# Nanobody designs against a Leeuwenhoekiella receiver domain

The target was the response regulator receiver domain of a histidine kinase from Leeuwenhoekiella. The site was a largely helical surface, with a few adjoining loop residues. All structures and binding effects described here were computed, and none was measured.

Target sequence: MIATKEAHILTVDDNPVNLFLINTIVKKILPDAQIYQAKSGTEALEIYNTNTLHLIFMDIKLPDLNGYEVIQLIRKAEQEERTPIIVVSANNSSDPQQAHLIDGYLEKPIKYDALESILAEKL

Starting nanobody: QVQLVESGGGLVQAGGSLRLSCAASGSTIELINAGWYRQAPGKQRELVAAIYGGIYIYYADSVKGRFTLSRDNAKNTVYLQMNSLKPEDTAVYYCNVRARGPYWGQGTQVTVSS

Backbone model:
């Protein structure tokens, strides 16, 4: 690969253990990445609105909004770009009605190889 | 590109009202994601109110019930109606619009005297 730009990655999860784990693995794989962390749907939307993001990891269970609602709001605001959004879930079931909004899934517990593969494919 | 110009700030007595305007200019703007932030001296910028996806409106707890965010898409303008103003509302208010990326205005000063 030609040298890539610094990746701006948003991780959304109300559990600090999950935020720490994803952050640690991403930094190991992409030491120059800028990682943003949100603990709520509203905080995720704020970060999306105030930054240019290249990838979003979205937990669905959030304290204020359902993560699918957050994804829908992001997609409505997009113009010509589509920011990759990966749903992070302990349950591997997908919702066919929401599949067109999502660019992949990451199953908990989060594993290095799965995260590495997503980073390579989406960035 | 998108340019944002805030207006409507000024000096007002506590309990008074102001209406801030943020006029957006540039091609193909839809005010689907827009918001107001404020920054008081020595403090970090904080979110005051925003609309997301054209339908979900958020207000900070400190302003809920007193401030109202609205839009006029025909004029490419987002508004912040600020009622029952308190000295704690004193800050520079910034408009933010998310299009292909984030855009910010230059800010308008709001000063609330007791």
């Amino acid at each position: 690969m030609i040298a890539t730009k610094e990746a701006h990655i948003l991780t959304v999860d109300d559990n600090p253990v999950n935020l720490f784990l994803i952050n640690t693995i991403v930094k190991k794989i992409l030491p120059d990445a800028q990682i943003y962390q949100a603990k709520s749907g509203t905080e995720a939307l704020e970060i999306y609105n105030t930054n240019t993001l290249h990838l979003i990891f979205m937990d669905i269970k959030l304290p204020d909004l359902n993560g699918y609602e957050v994804i829908q709001l992001i997609r409505k605001a997009e113009q010509e770009e589509r920011t990759p959004i990966i749903v992070v879930s302990a349950n591997n079931s997908s919702d066919p009605q929401q599949a067109h909004l999502i660019d992949g899934y990451l199953e908990k517990p989060i594993k290095y190889d799965a995260l590495e593969s997503i980073l390579a494919e989406k960035l | 590109q998108v340019q944002l110009v805030e207006s409507g700030g000024g000096l007002v007595q506590a309990g008074g009202s102001l209406r801030l305007s943020c006029a957006a200019s540039g091609s193909t703007i839809e005010l689907i994601n827009a918001g107001w932030y404020r920054q008081a001296p020595g403090k970090q910028r904080e979110l005051v109110a925003a609309i997301y996806g054209g339908i979900y409106i958020y207000y900070a707890d400190s302003v809920k019930g007193r401030f109202t965010l609205s839009r006029d898409n025909a004029k490419n303008t987002v508004y912040l109606q600020m009622n029952s103003l308190k000295p704690e509302d004193t800050a520079v208010y910034y408009c933010n619009v998310r299009a292909r990326g984030p855009y910010w205005g230059q800010g308008t000063q709001v000063t609330v005297s007791s």

Residues are numbered sequentially along each chain, not by an antibody scheme. In the starting model, the nanobody's CDR2 lay across target Thr42, Leu45, Leu65 and Leu73, while CDR1 met target Asn49 and Ala77. CDR3 ran along target Tyr48 to Asn51 and reached Gln79 and Glu80, and framework residues covered target Glu46 and Thr50. Each design was compared with its parent sequence, the best one up to that point.

## Ile32→Tyr and Ile55→Glu

In predicted binding, the variant with Ile32→Tyr and Ile55→Glu was improved, and it became the parent sequence. In CDR1, Ile32 had rested on target Ala77, and the larger tyrosine reached Lys76 as well. In CDR2, Glu55 kept the isoleucine's contact with target Leu73 and added a salt bridge to Lys76. Glutamate plausibly suited this spot because its methylenes could lie against the leucine while its charge met the lysine, although neither substitution was tested alone.

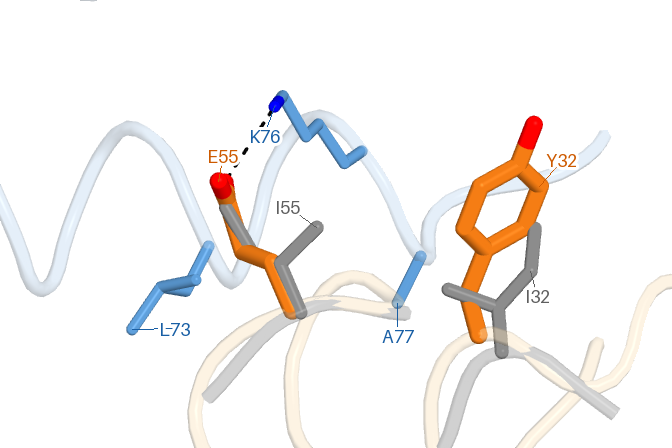
Ile32→Tyr and Ile55→Glu beside target Leu73, Lys76 and Ala77, with old side chains in gray, new ones in orange and target residues in blue. Each close-up shows one of several predicted models, with close polar atoms joined by dashes; the description keeps to bonds found in a majority of the models.

## Asn96→Thr, Arg98→Val and Pro102→Gln

What Asn96→Thr, Arg98→Val and Pro102→Gln did was sharply reduce predicted binding. No reliable bound arrangement emerged for this CDR3 design. In the parent sequence, Arg98 hydrogen-bonded to the backbone of target Tyr48 and lay against Tyr48 and Asn49, Pro102 sat on target Thr50 and Asn51, and Asn96 was peripheral. Valine has no side-chain donor to replace that bond, which may explain part of the loss.

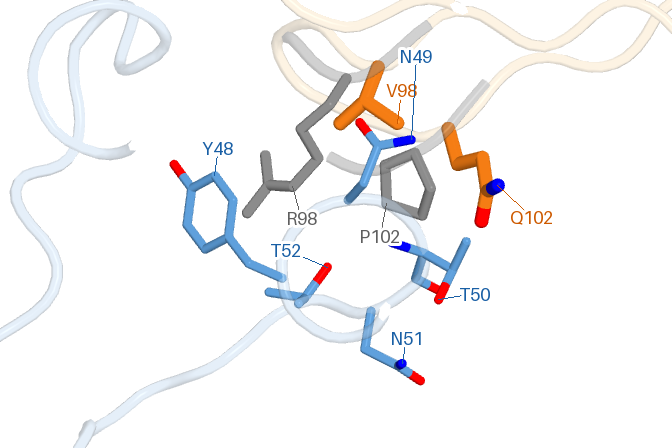
Arg98→Val and Pro102→Gln near target Tyr48 through Thr52.

## Tyr32→Asp, Arg98→Thr and Pro102→Thr

The variant with Tyr32→Asp, Arg98→Thr and Pro102→Thr was predicted to bind far worse. It too could not be placed with confidence. Threonine can donate a hydrogen bond but was probably too short to stand in for Arg98 at target Tyr48. The design also gave up the proline and the aromatic ring at target Lys76 and Ala77, so the causes could not be separated.

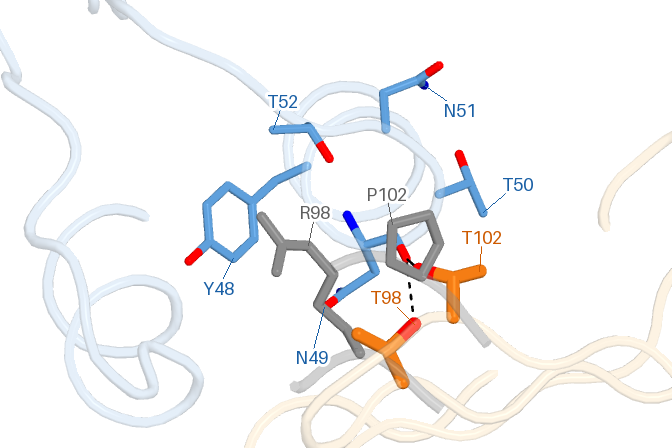
Arg98→Thr and Pro102→Thr alongside target Tyr48 through Thr52.

## Glu30→Gly and Tyr58→His

With Glu30→Gly and Tyr58→His, predicted affinity stayed about level with the parent sequence, which was retained. Glu30 in CDR1 had only grazed target Gln79, and glycine made no consistent contact. His58 in CDR2 leaned on target Thr42 as the tyrosine had, suggesting that a smaller ring was enough.

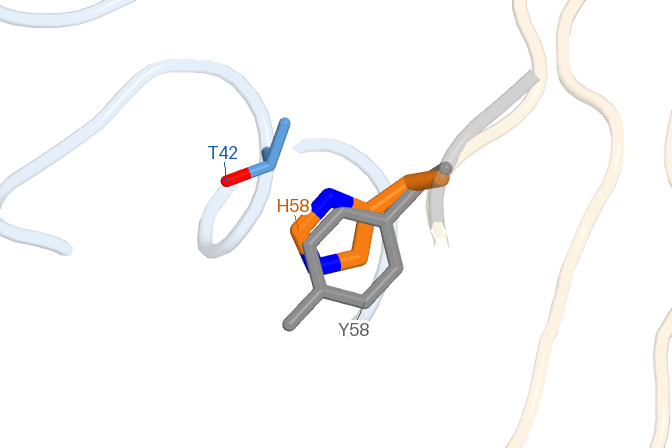
Tyr58→His next to target Thr42.

## Asn33→Ser and Asn96→Leu

Predicted binding was essentially unchanged by Asn33→Ser and Asn96→Leu, and neither was carried forward. Ser33 in CDR1 lost the asparagine's hydrogen bond to target Asn49 and only skimmed Asn49 and Ala77. Leu96 settled against target Asn49 and Thr50, which Asn96 had scarcely reached. Elsewhere, binder Tyr37 and Tyr56 gained hydrogen bonds while Tyr32 and Tyr52 each lost a packing contact, so gains and losses may have cancelled.

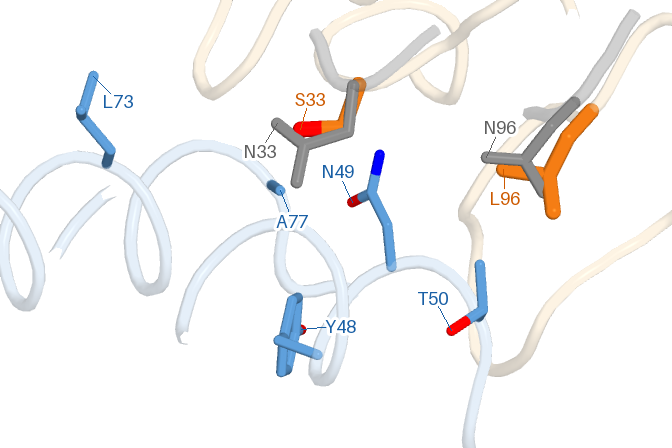
Asn33→Ser and Asn96→Leu around target Asn49, Thr50 and Ala77.

## Tyr32→Phe and Arg98→Met

The effect of Tyr32→Phe and Arg98→Met was to reduce predicted binding. Phe32 stayed on target Ala77 but no longer met Lys76. Met98 preserved the packing against target Tyr48 and Asn49 but could not donate the backbone hydrogen bond. Binder Asn96 gained a bond to the backbone of target Asn49, yet the design still fell behind, suggesting that one or both of the deleted polar groups mattered.

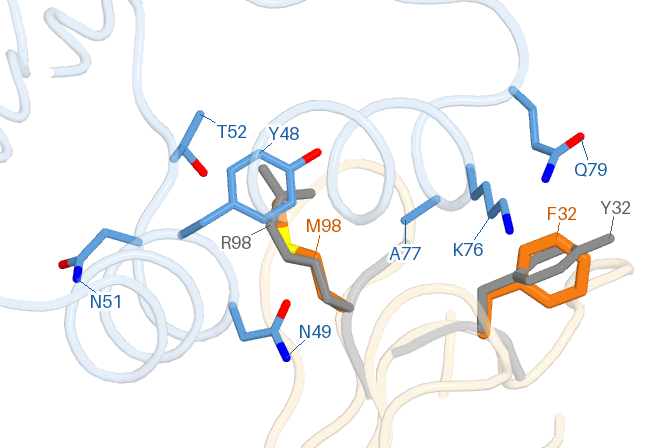
Arg98→Met and Tyr32→Phe with target Tyr48, Asn49, Lys76 and Ala77.

## Glu30→Asp and Gly53→Ala

The variant with Glu30→Asp and Gly53→Ala bound worse in the prediction. Asp30 remained at the fringe of target Gln79. In CDR2, Ala53 pressed on target Leu73 and Lys76, which glycine had only brushed. However, binder Tyr32 and Asn33 came away from target Ala77, and binder Tyr52 from Leu73. The added methyl group may have wedged its neighbors off the helix.

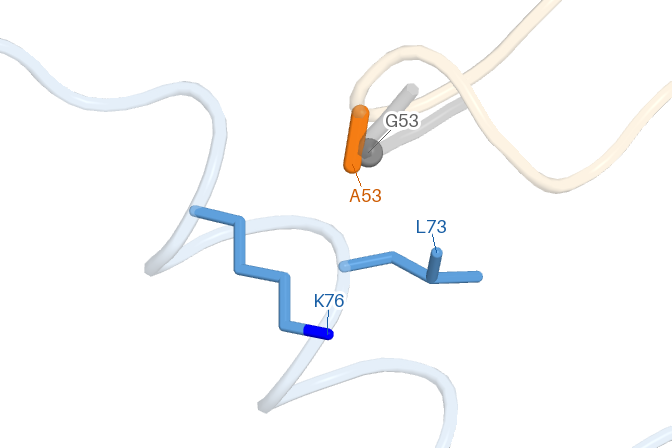
Gly53→Ala facing target Leu73 and Lys76.

## Tyr32→Asn, Gly53→Leu and Arg100→Tyr

With Tyr32→Asn, Gly53→Leu and Arg100→Tyr, predicted affinity fell far below that of the parent sequence. The model found no dependable placement. The design removed the ring at position 32 and the charge that let Arg100 in CDR3 pair with target Glu80. It also put a leucine where even alanine had seemed to crowd the interface.

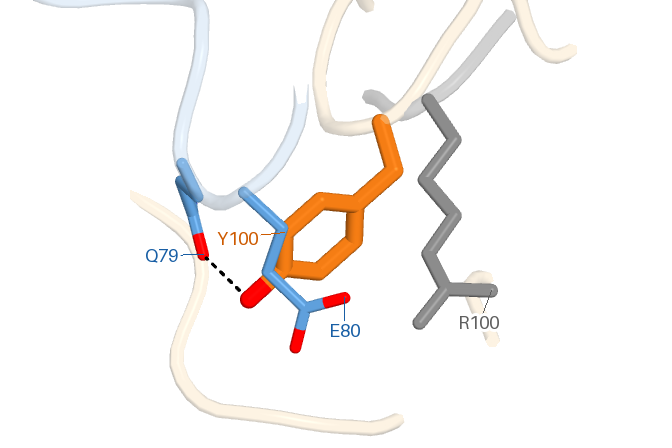
Arg100→Tyr near target Gln79 and Glu80.

## Thr28→Val, Tyr52→Ser and Tyr56→Phe

In binding terms, the variant with Thr28→Val, Tyr52→Ser and Tyr56→Phe was predicted to be severely impaired. Its position on the target was uncertain. Thr28 in CDR1 had been marginal, but in CDR2 Tyr52 had covered target Leu45, Asn49 and Leu73, and Tyr56 had covered Leu65 and Leu73. Phenylalanine kept a ring, so shrinking Tyr52 to serine was the likelier cause.

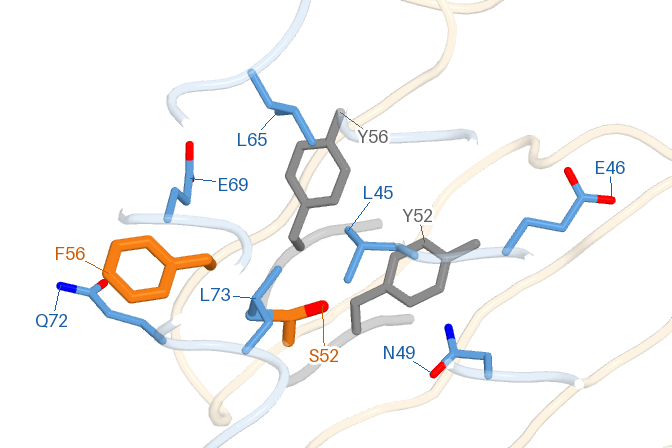
Tyr52→Ser and Tyr56→Phe over target Leu45, Asn49, Leu65 and Leu73.

## Gly53→Asp, Arg98→Lys and Ala99→Leu

Together, Gly53→Asp, Arg98→Lys and Ala99→Leu greatly reduced predicted binding. No trustworthy complex was obtained. Aspartate brought bulk and charge into the narrow space by target Leu73, and leucine enlarged a CDR3 residue that had hardly met target Gln79. Lysine kept a long, positive donor at position 98, and its own effect could not be read from this design.

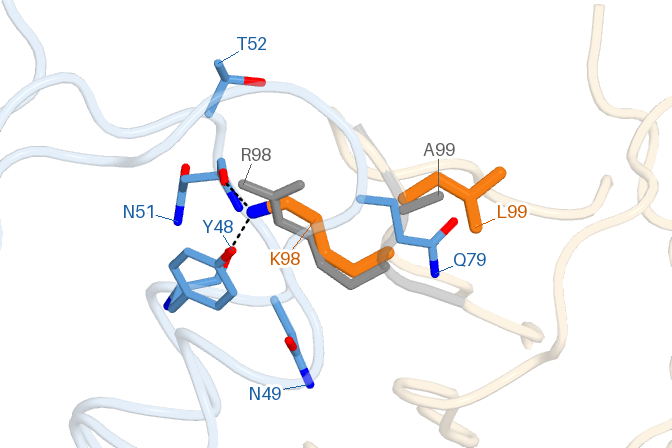
Arg98→Lys and Ala99→Leu near target Tyr48, Asn49, Asn51 and Gln79.

## Tyr58→His and Arg98→Lys

The variant with Tyr58→His and Arg98→Lys was predicted to bind better, and it became the parent sequence. Lys98 kept the arginine's packing and its hydrogen bond to the backbone of target Tyr48, and added one to the backbone of Asn51. An ammonium group is well suited to bridging nearby carbonyls. His58 stayed on target Thr42, and its earlier appearance in a neutral design pointed to lysine as the likelier contributor.

Elsewhere, binder Tyr52 traded target Leu73 for Glu46, Tyr56 gained target Leu45, and Glu55 lay closer against target Lys76. Binder Arg100 lost its salt bridge, which was apparently dispensable.

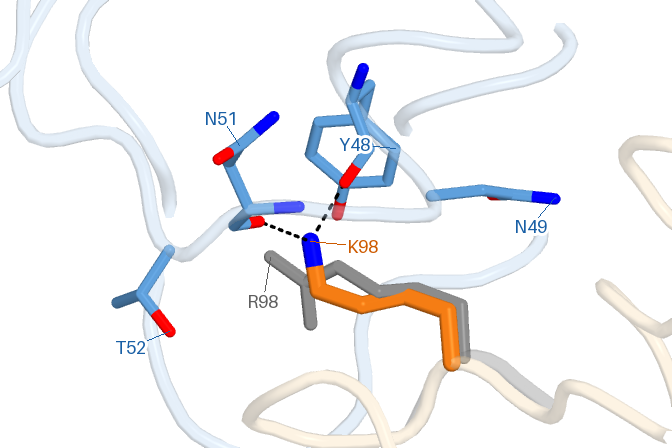
Arg98→Lys beside target Tyr48, Asn49, Asn51 and Thr52.

## Thr28→Glu and Tyr56→Val

Thr28→Glu and Tyr56→Val left predicted affinity diminished against the new parent sequence. Tyr56 had by now spanned target Leu45, Leu65 and Leu73 and hydrogen-bonded to Thr42, whereas valine reached only Leu73. Binder Tyr52 and Glu55 each lost a contact too. Since Glu28 merely skirted target Gln79, poorer coverage of the leucine patch was the probable cause.

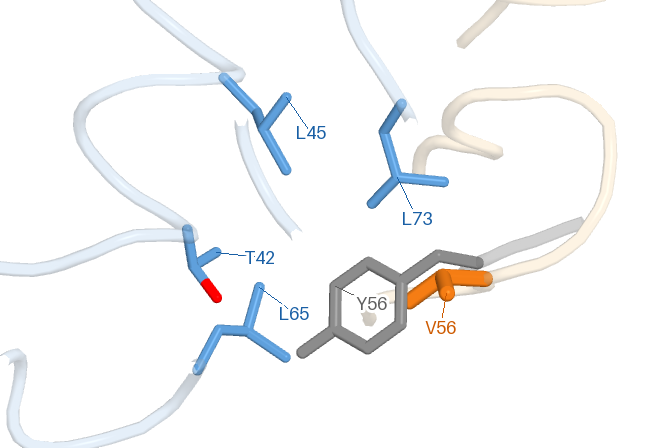
Tyr56→Val with target Thr42, Leu45, Leu65 and Leu73.

## Thr28→Ile, Ala99→Glu and Gly101→Arg

Predicted binding improved with Thr28→Ile, Ala99→Glu and Gly101→Arg, and all three entered the parent sequence. The contacts did not explain the gain. Positions 28 and 99 had no lasting contact with the target before or after, and Arg101 in CDR3 only grazed target Thr52, as glycine had. Binder Asn33 even lost its hydrogen bond to target Asn49.

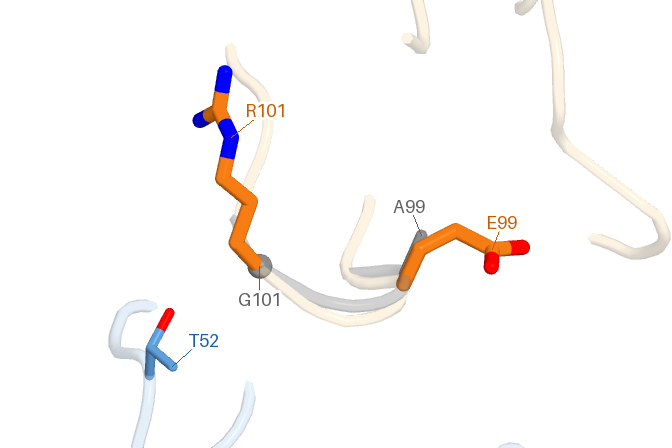
Gly101→Arg and Ala99→Glu with target Thr52.

## Tyr32→Glu and Ala34→Ser

What Tyr32→Glu and Ala34→Ser did was lower predicted binding. Glu32 still met target Ala77 but formed no salt bridge with nearby Lys76, and Ser34, like alanine, stayed at the edge of target Asn49. Binder Asn33 regained its hydrogen bond. The contacts gave no clear reason for the decline, though a carboxylate may be a poorer partner than a ring for an alanine methyl.

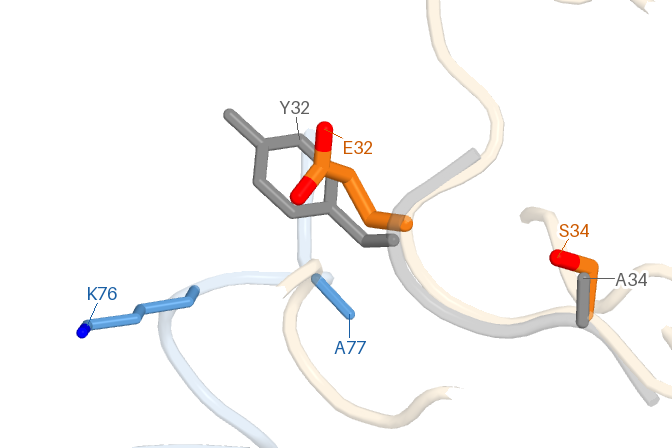
Tyr32→Glu and Ala34→Ser with target Lys76 and Ala77.

## Asn33→Tyr and Tyr52→His

The variant with Asn33→Tyr and Tyr52→His bound far worse in the prediction. Tyr33 lay on target Asn49 as before. His52 kept target Leu45, picked up Leu73 and hydrogen-bonded to Asn49, but left Glu46. Three other binder residues lost target contacts: Leu47 with Glu46, Glu55 with Leu73, and Tyr56 with Leu45. A smaller, more polar ring at 52, extra bulk at 33, or both may have unseated CDR2.

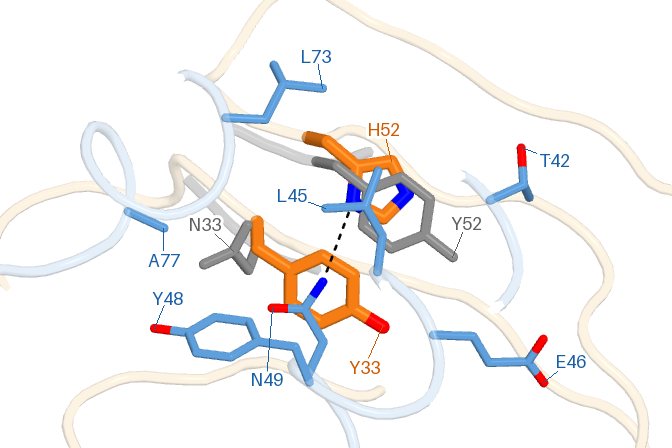
Tyr52→His and Asn33→Tyr among target Leu45, Glu46, Asn49 and Leu73.

## Gly53→Met, Tyr56→Leu and Pro102→Met

With Gly53→Met, Tyr56→Leu and Pro102→Met, predicted affinity dropped steeply. No convincing binding mode remained. The design filled the gap at position 53, removed the ring from the target's leucine patch, and replaced the rigid proline on target Thr50 and Asn51. Each position had been altered in earlier unfavorable designs, and any could have contributed.

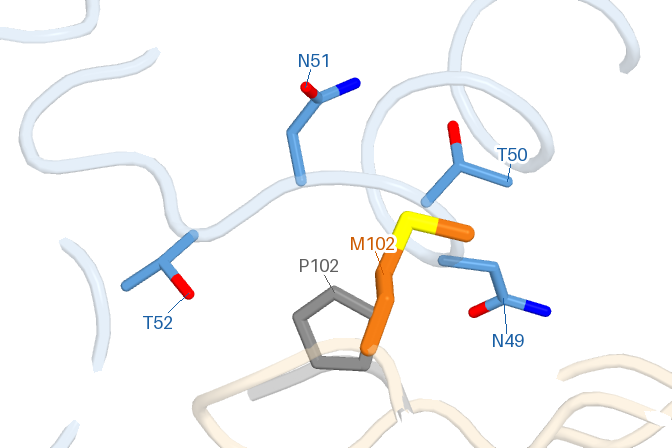
Pro102→Met near target Asn49 through Thr52, with the variant laid onto the parent sequence's pose.

## Tyr32→Asp, Asn33→Gln and Asn96→Gln

Predicted binding was impaired by Tyr32→Asp, Asn33→Gln and Asn96→Gln. Asp32 left target Ala77 and only brushed Lys76. Gln33 kept target Asn49 and reached Ala77, while Gln96 turned a marginal contact into a hydrogen bond with the Asn49 backbone. Those additions seemingly did not make up for losing the tyrosine.

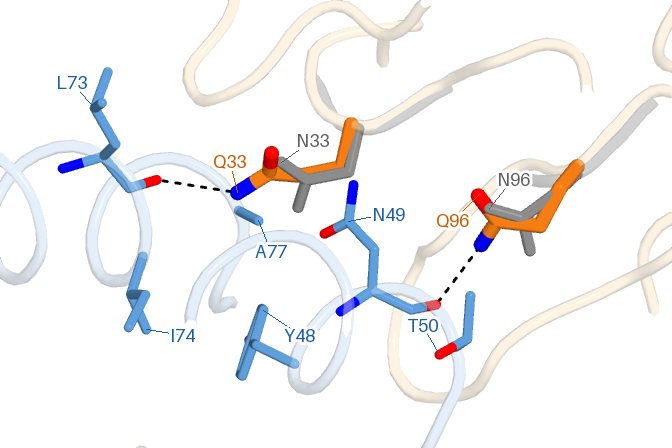
Asn33→Gln and Asn96→Gln around target Asn49, Thr50 and Ala77.

## What the predictions favor at this site

The best design carried Thr28→Ile, Ile32→Tyr, Ile55→Glu, Tyr58→His, Arg98→Lys, Ala99→Glu and Gly101→Arg. It was predicted to bind far better than the starting nanobody, with a confidently modelled interface.

Final nanobody: QVQLVESGGGLVQAGGSLRLSCAASGSIIELYNAGWYRQAPGKQRELVAAIYGGEYIHYADSVKGRFTLSRDNAKNTVYLQMNSLKPEDTAVYYCNVKERRPYWGQGTQVTVSS

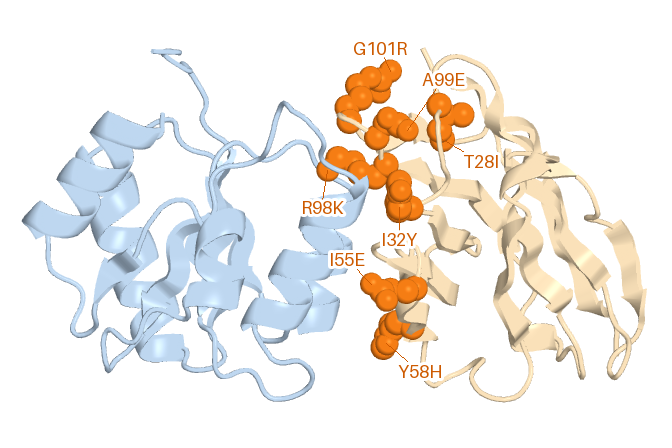
The final complex, with the target in pale blue, the binder in pale orange and side chains that differ from the start as orange spheres.

The predictions favored broad aromatic cover from CDR2, with Tyr52 on target Leu45, Glu46 and Asn49, and Tyr56 on target Leu45, Leu65 and Leu73. Beside them, Glu55 paired with target Lys76, and either histidine or tyrosine served at position 58 against target Thr42. Tyr32 on target Ala77 was also favored, since every design that replaced it did worse.

In CDR3, the predictions favored a long, positive donor at position 98, with lysine reaching the backbone of both target Tyr48 and Asn51. Pro102 lay on target Thr50 and Asn51, and framework Tyr37, Leu47 and Trp104 completed the cover of target Glu46 and Thr50. Ile28, Glu99 and Arg101 came with a predicted gain but had no clear interface role.

The predictions argued against any side chain in place of Gly53, smaller residues at 52 or 56, short or uncharged ones at 98, and replacement of Pro102. These preferences were inferred from combined substitutions, as none was tested singly. Extra hydrogen bonds to target Asn49 did not bring better predicted binding when the surrounding packing was lost.